# A helical minibinder against a DUF2690 domain-containing protein

The target, a DUF2690 domain-containing protein from Thermomonosporaceae, or possibly one domain of it: MATATAAEAAAAPRSSAACTNAAGKYHGNVVGSHALVGYDSQGRPMEEGGTVKVWHSAACGTLWARVVKRAKYKDVARDTGISIDFYNTDLQRDDYLSSYAMTQGALETRAVPVGAHGSAQVGAAFLGDYEYTADQTVTF

The starting design, a minibinder of 71 residues: MRPLTDEEKKEVFMGKPLIGVLEQSLLSDGMSEADQERLRRLKARANDPEGVARALAFLRKLRKEARERQR

The two are predicted to dock like this:
Amino acid sequence: MATATAAEAAAAPRSSAACTNAAGKYHGNVVGSHALVGYDSQGRPMEEGGTVKVWHSAACGTLWARVVKRAKYKDVARDTGISIDFYNTDLQRDDYLSSYAMTQGALETRAVPVGAHGSAQVGAAFLGDYEYTADQTVTF
Amino acid sequence: MRPLTDEEKKEVFMGKPLIGVLEQSLLSDGMSEADQERLRRLKARANDPEGVARALAFLRKLRKEARERQR
Repeated sequence: MATATAAEAAAAPRSSAACTNAAGKYHGNVVGSHALVGYDSQGRPMEEGGTVKVWHSAACGTLWARVVKRAKYKDVARDTGISIDFYNTDLQRDDYLSSYAMTQGALETRAVPVGAHGSAQVGAAFLGDYEYTADQTVTF
Repeated sequence: MRPLTDEEKKEVFMGKPLIGVLEQSLLSDGMSEADQERLRRLKARANDPEGVARALAFLRKLRKEARERQR
């Protein structure tokens, strides 16, 4: 009899009380935090424009990221993007998520299925006075 | 192509969100079909730091031109 690879149980349903609050926000812990640094045309670092935080729920096996931009961008929409390279535990393969919005203040990705333990690479960018970027590898 | 070093992989990944936001900004402004096709070719070759740099240079050139038209 062929041994079926047991798919590791997918993260708990994202709507469960272990995975979201009543407002639909995911539960988790911060596993990474990195400044988005703006660079001039010569590649010199000029200023920080915001922060990307990465959240992980071991109970749900999910990960997501959120960029919050400085107060000067709170009420002004700017092109904002987040990229996540991860091992997709539902599909059992390397995968990526790219989220983009012309948005005020912040951008948050959906949760992706990464499992209870692993690593992911998270990058972020937005266009303001400079091209602001960040990247980080997180372990969970 | 030969395997990238870890530092080269980081450089390539670091370009992804920036290429994405520049592209989406220009699409909102109305990027020509010719420029979109050229960008597709550049992105297909953005598998090392030099390829990423070429894609970014093209996007920055287009953005500079677009902003100059609005002065």

The site lay mainly on the target's beta strands, against which the binder rested its first helix. Binder Pro17 covered the small target residues Gly123, Ala124 and Ala125, while binder Val21 reached target Tyr100 and Leu127. The target's acidic Asp79, Asp85, Glu131 and Asp135 also met the binder, with salt bridges joining binder Lys16 to Asp85 and binder Arg60, on helix 3, to Glu131.

All structures and binding outcomes here came from prediction rather than measurement. Each trial made one substitution in the running best, initially the starting design.

## Helix 1, between target Asp135 and Asp79

In trial 1, the M14Y variant was predicted to associate less readily than the running best. Both methionine and tyrosine lay against target Asp135, and binder Phe13 gained a contact with target Ile84. These contacts did not explain the decline, and Met14 stayed.

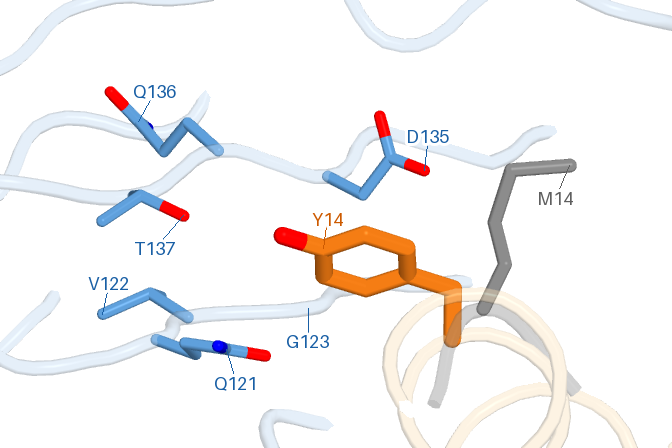
M14Y near target Gln121, Asp135 and Thr137, with the old side chain in gray, the new one in orange and target residues in blue. Dashes in these pictures mark polar contacts in a single prediction; the discussion ignores those that don't recur across predictions.

Introducing L22E in trial 2 sharply lowered the binder's predicted affinity. Binder Leu22 had made a hydrophobic contact with target Leu127, whereas the glutamate variant could not be placed on the target with confidence. A carboxylate was probably a poor partner for that nonpolar side chain, and Leu22 was kept.

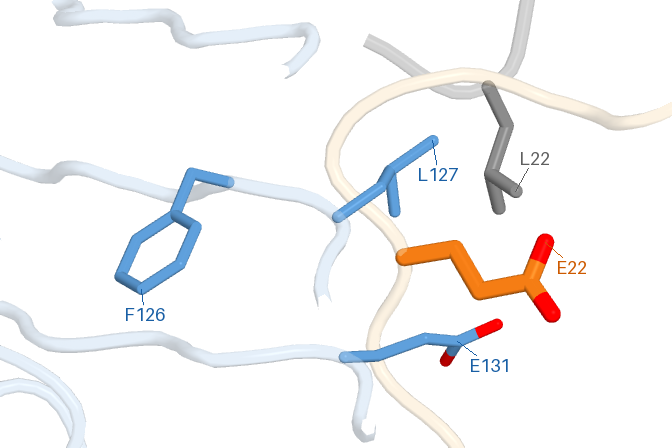
L22E, laid onto the earlier design's pose, near target Phe126, Leu127 and Glu131.

Trial 3 tested S28R, and predicted affinity went up. Binder Ser28 had made no lasting contact, but the longer arginine formed a salt bridge with target Asp79 and lay against target Met102. Its reach and positive charge plausibly suited this acidic spot. Binder Lys16 also gained a backbone hydrogen bond to target Tyr100. This variant became the running best.

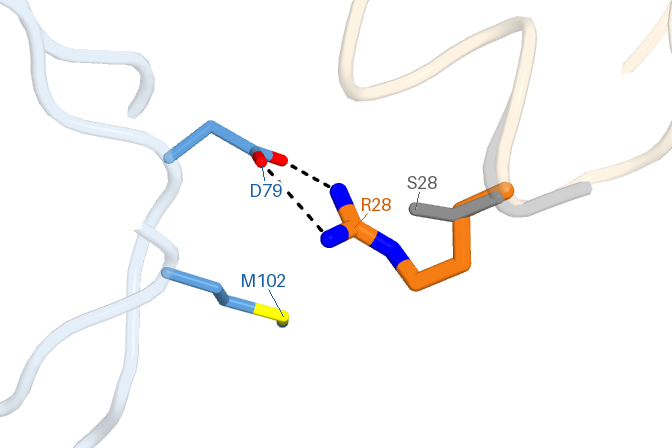
S28R beside target Asp79 and Met102.

The R28F variant of trial 4 was predicted to associate far less readily than the running best. Phenylalanine gave up the bridge to target Asp79 and the packing against target Met102, and found no stable partner. Bulk alone apparently could not replace a flexible, positively charged side chain, so Arg28 was carried forward.

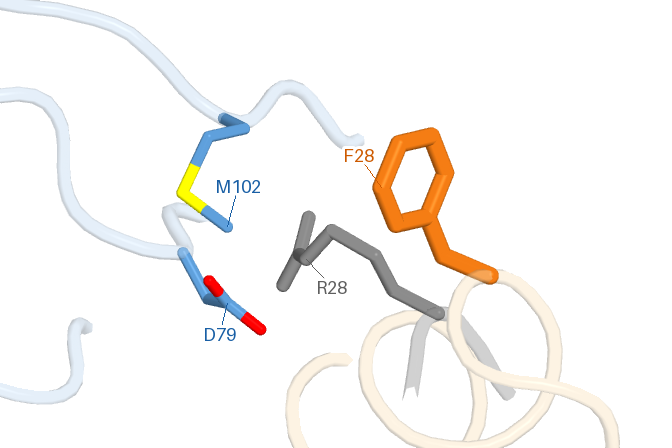
R28F beside target Asp79 and Met102.

Introducing K10R in trial 5 left predicted affinity about where it was. Lysine and arginine each only grazed target Asp135, so exchanging one positive group for another probably mattered little at this fringe of the interface. The binder kept Lys10.

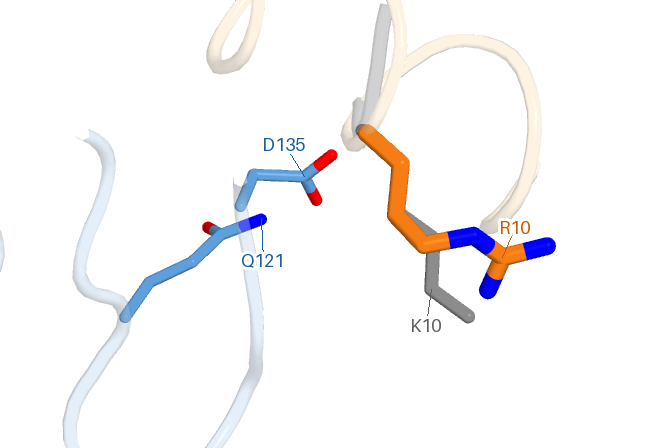
K10R near target Gln121 and Asp135.

## The face of the target's strands

Trial 6 tested L18I, and predicted affinity stayed roughly level. Binder Leu18 had touched target Ala125, Glu131 and Thr133; isoleucine kept Ala125 and Thr133 but lost Glu131. The position seemed to tolerate different branching in an aliphatic side chain of the same size. Leu18 remained.

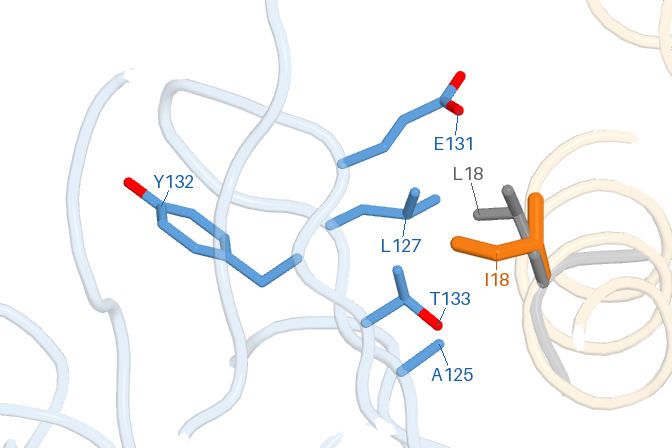
L18I among target Ala125, Leu127, Glu131 and Thr133.

In trial 7, the S25H variant was predicted to associate about as readily as the running best. In that design, binder Ser25 only brushed target Asp79 and Leu127, while histidine packed against both and hydrogen-bonded to Asp79. The cost of taking polar groups out of water may have offset the added contacts. The substitution was not adopted.

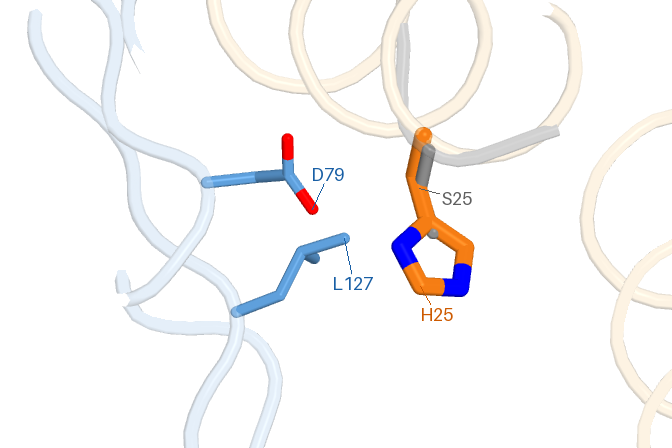
S25H beside target Asp79 and Leu127.

Introducing P17D in trial 8 greatly lowered predicted affinity. Binder Pro17 had rested on target Ser83, Gly123, Ala124 and Ala125, and aspartate replaced that packing with a hydrogen bond to Ser83. The pose shifted, and binder Lys16 lost both its salt bridge to target Asp85 and its backbone hydrogen bond to target Tyr100. This patch of small, uncharged residues probably offered too little compensation for burying a charge. The running best was unchanged.

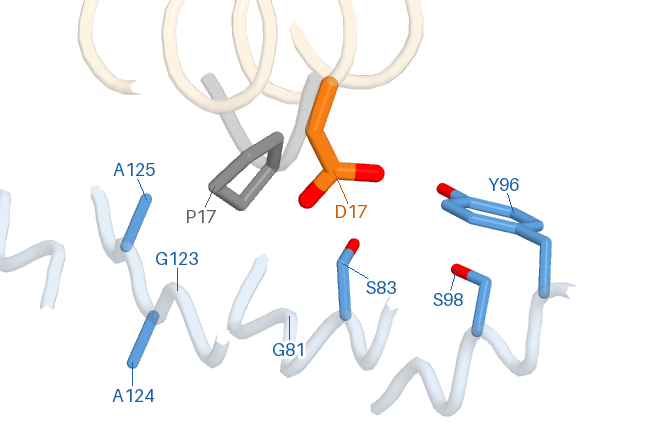
P17D near target Ser83, Gly123, Ala124 and Ala125.

With F13D in trial 9, predicted affinity went down. In the running best, binder Phe13 spread across target Ser83, Asp85, Gln121, Val122, Gly123 and Asp135. Aspartate touched and hydrogen-bonded to Gln121, but brought its negative charge close to Asp135. Elsewhere, binder Ser25 settled against target Asp79 and binder Lys16 lost its backbone hydrogen bond to target Tyr100. Reduced coverage, perhaps with charge repulsion, was the likely cost, and Phe13 stayed.

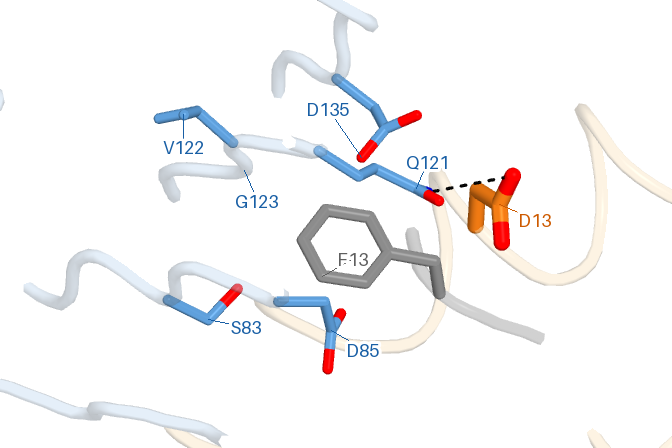
F13D among target Ser83, Asp85, Gln121 and Asp135.

The L18W variant of trial 10 was predicted to associate far less readily than the running best. Binder Leu18 had fitted against target Ala125, Glu131 and Thr133, but with tryptophan no reliable bound arrangement emerged. Since isoleucine had been tolerated, the large indole ring may simply have lacked room. Leu18 was retained.

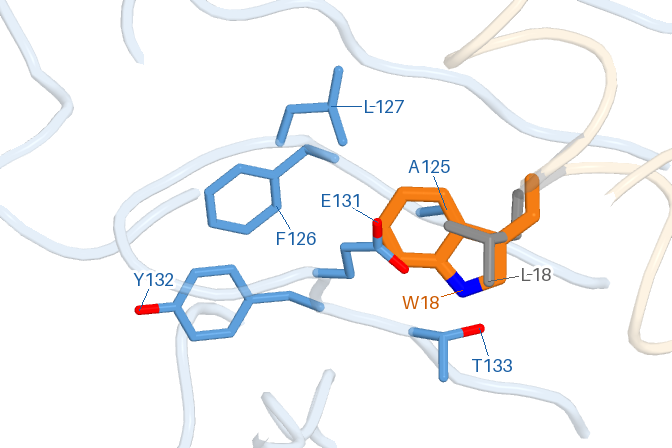
L18W near target Ala125, Leu127, Glu131 and Thr133.

## Around target Tyr100 and Leu127

Introducing Q24D in trial 11 lowered predicted affinity by a wide margin. Like binder Gln24, aspartate lay against target Tyr100, but it also placed a negative charge near target Asp79. Repulsion between the carboxylates was a plausible cause, and the neutral glutamine stayed.

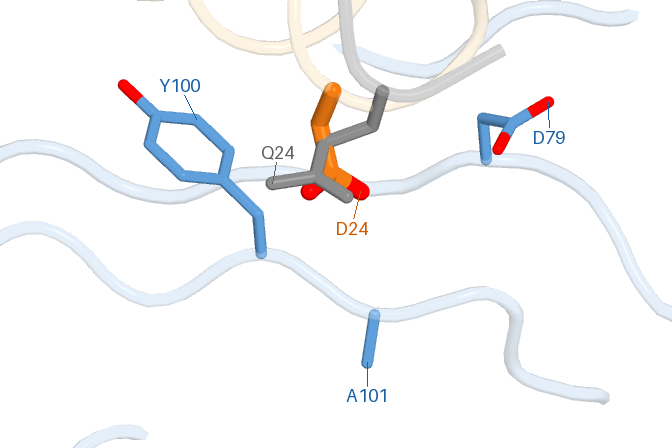
Q24D beside target Asp79, Tyr100 and Ala101.

Trial 12 tested L22N, and predicted affinity fell steeply. Where binder Leu22 had leaned on target Leu127, the asparagine variant had no dependable placement. Asparagine carries no charge, so this result and L22E together pointed to the loss of a hydrophobic side chain as the shared problem. Leu22 was kept.

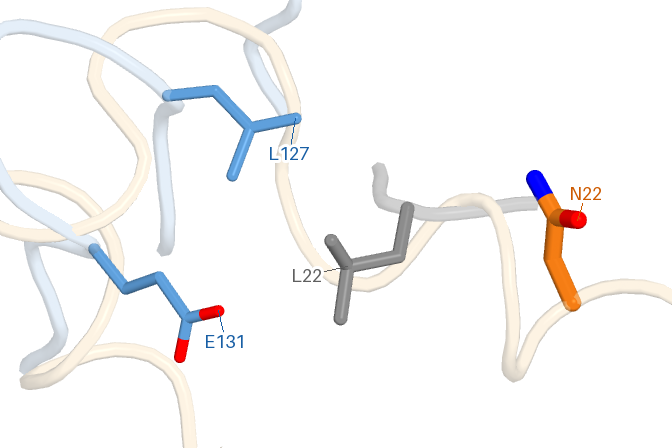
L22N, laid onto the earlier design's pose, near target Leu127 and Glu131.

In trial 13, the L18F variant was predicted to associate much less readily than the running best. Phenylalanine kept leucine's contacts with target Ala125, Glu131 and Thr133 and added target Leu127, while binder Arg63 gained a salt bridge to Glu131. However, binder Val21 and Gln24 both lost contact with target Tyr100. The ring may have disturbed the seating of the helix farther along, consistent with the size limit suggested by tryptophan. Leu18 stayed.

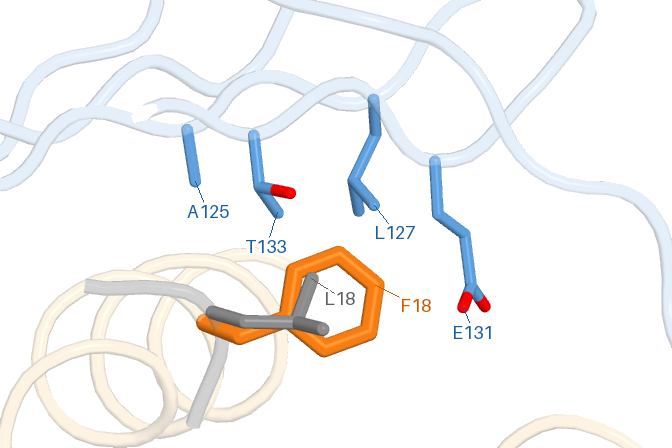
L18F among target Ala125, Leu127, Glu131 and Thr133.

Introducing S25F in trial 14 sharply reduced predicted affinity. Binder Ser25 had lightly touched target Asp79 and Leu127, whereas phenylalanine packed against Leu127 alone. Histidine's ring had been tolerated here, so the trouble may have been a larger, nonpolar ring that could not hydrogen-bond to the nearby Asp79. Ser25 remained.

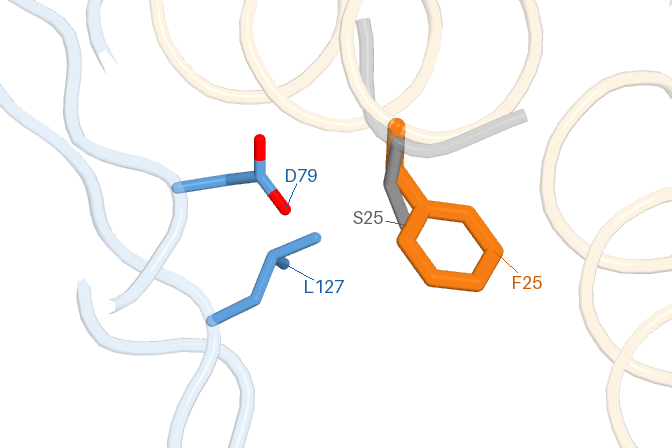
S25F beside target Asp79 and Leu127.

With Q24R in trial 15, predicted affinity dropped. Arginine lay against target Tyr100 as glutamine had, and formed no salt bridge with target Asp79. The contacts left this decline unexplained, though it was smaller than with aspartate. The binder kept Gln24.

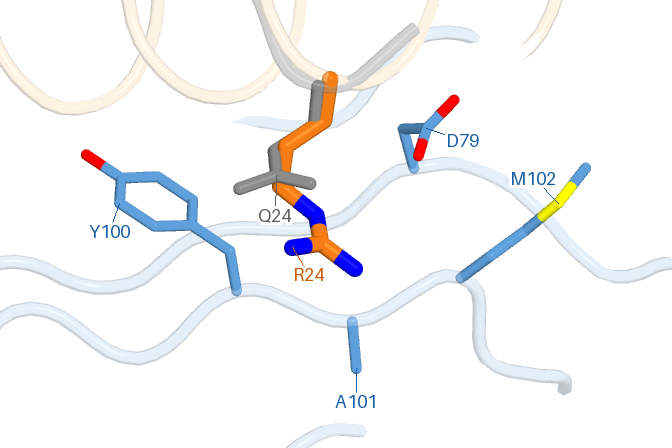
Q24R near target Asp79, Tyr100 and Met102.

## Around target Ser83, Tyr100 and Gly123

The P17L variant of trial 16 was predicted to associate more readily than the running best. Leucine kept proline's contacts with target Ser83, Gly123, Ala124 and Ala125 and extended to target Gly81, Ile82 and Tyr100. A larger nonpolar side chain probably filled the space above the small residues better, where charged aspartate had fared poorly. Leucine is also generally more favorable within a helix than proline.

Elsewhere, binder Met14 gained packing against target Thr133 and Ala134, as did binder Ser25 against target Asp79. Binder Leu18 lost contact with target Ala125, and binder Lys16 lost its bonds to target Asp85 and Tyr100, suggesting that these were dispensable in the new arrangement. This variant, carrying Leu17 and Arg28, became the running best.

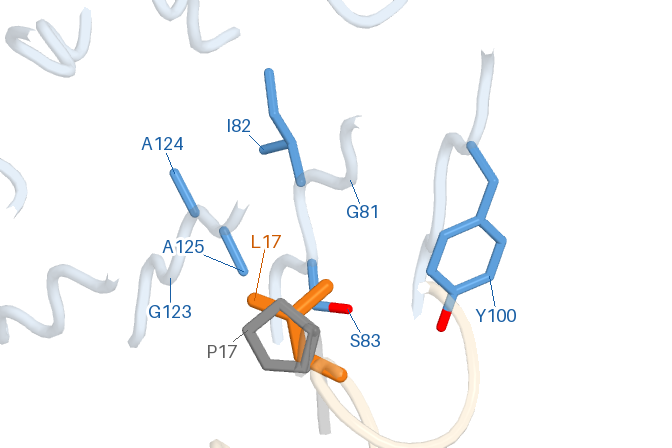
P17L among target Gly81, Ile82, Ser83, Tyr100, Gly123, Ala124 and Ala125.

Introducing G20I in trial 17 kept predicted affinity about the same. Binder Gly20 had skimmed target Tyr100, and isoleucine made only glancing contact with target Ser98 and Tyr100. Binder Arg28 gained a hydrogen bond to that tyrosine, while binder Leu17 and Val21 lost their packing against it. The changes may have cancelled, and Gly20 stayed.

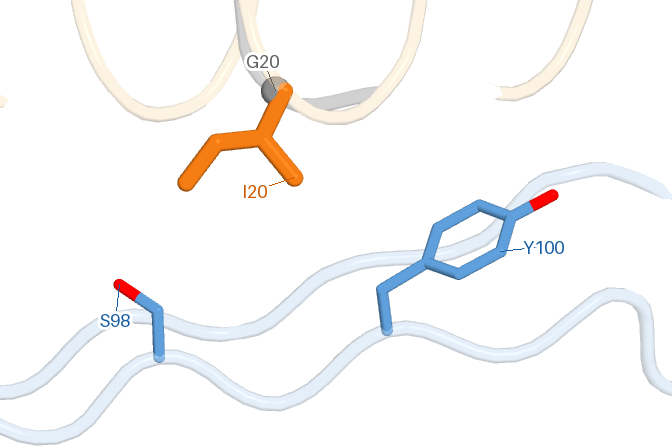
G20I beside target Ser98 and Tyr100.

Trial 18 tested F13M, and predicted affinity went down. Methionine kept the contacts of binder Phe13 with target Asp85 and Gln121 but lost target Ser83, Val122, Gly123 and Asp135. Both methionine and aspartate had covered less surface, suggesting that the broad, flat ring mattered beyond being hydrophobic. Phe13 was retained.

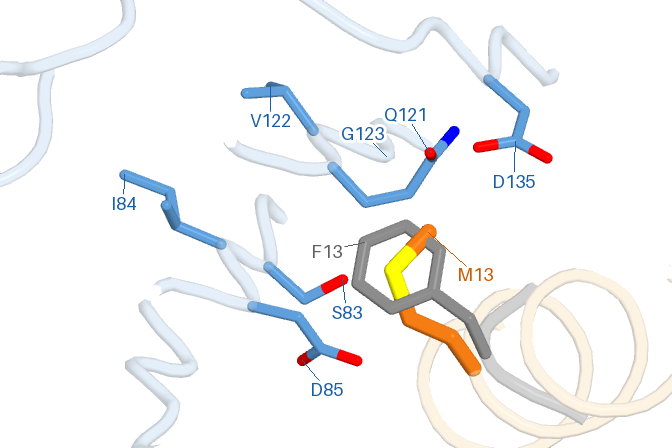
F13M among target Ser83, Asp85, Gln121, Val122, Gly123 and Asp135.

## The interface as a whole

The best design overall combined S28R and P17L. It was predicted to bind far better than the starting design, and its interface was modelled with confidence.

Its sequence: MRPLTDEEKKEVFMGKLLIGVLEQSLLRDGMSEADQERLRRLKARANDPEGVARALAFLRKLRKEARERQR

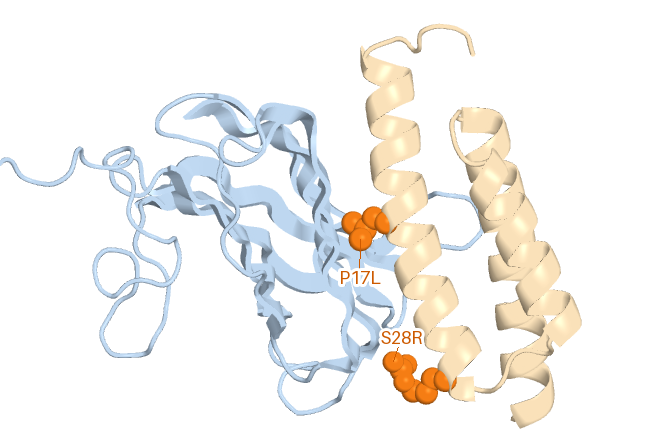
The final complex, with the target in pale blue, the binder in pale orange and the side chains changed by P17L and S28R as orange spheres.

The predictions favored a helix that laid well-fitted nonpolar side chains across the target's strands. On the binder, that meant an aromatic ring at position 13, over target Gln121 to Gly123, and leucine at 17, over the small residues around target Gly81 and Ala124. Position 18 suited a medium aliphatic side chain, leucine or isoleucine, against target Thr133, and position 22 a hydrophobic partner for target Leu127. Methionine was preferred to tyrosine at 14.

Near target Asp79, the predictions favored polar binder residues: neutral glutamine at 24 against target Tyr100, serine or histidine at 25 for hydrogen bonding, and arginine at 28 for a salt bridge. Binder Val21, against target Asp79, Tyr100 and Leu127, and binder Arg60, bridged to target Glu131, also belonged to the final interface but were never varied. Binder positions 10 and 20 tolerated the substitutions tried without benefit.

The predictions argued against acidic residues at binder positions 13, 17, 22 and 24, a polar replacement at 22, large aromatic rings at 18, and phenylalanine at 25 or 28. Even on this acidic site, added positive charge helped at 28, where it found a partner, and hurt at 24.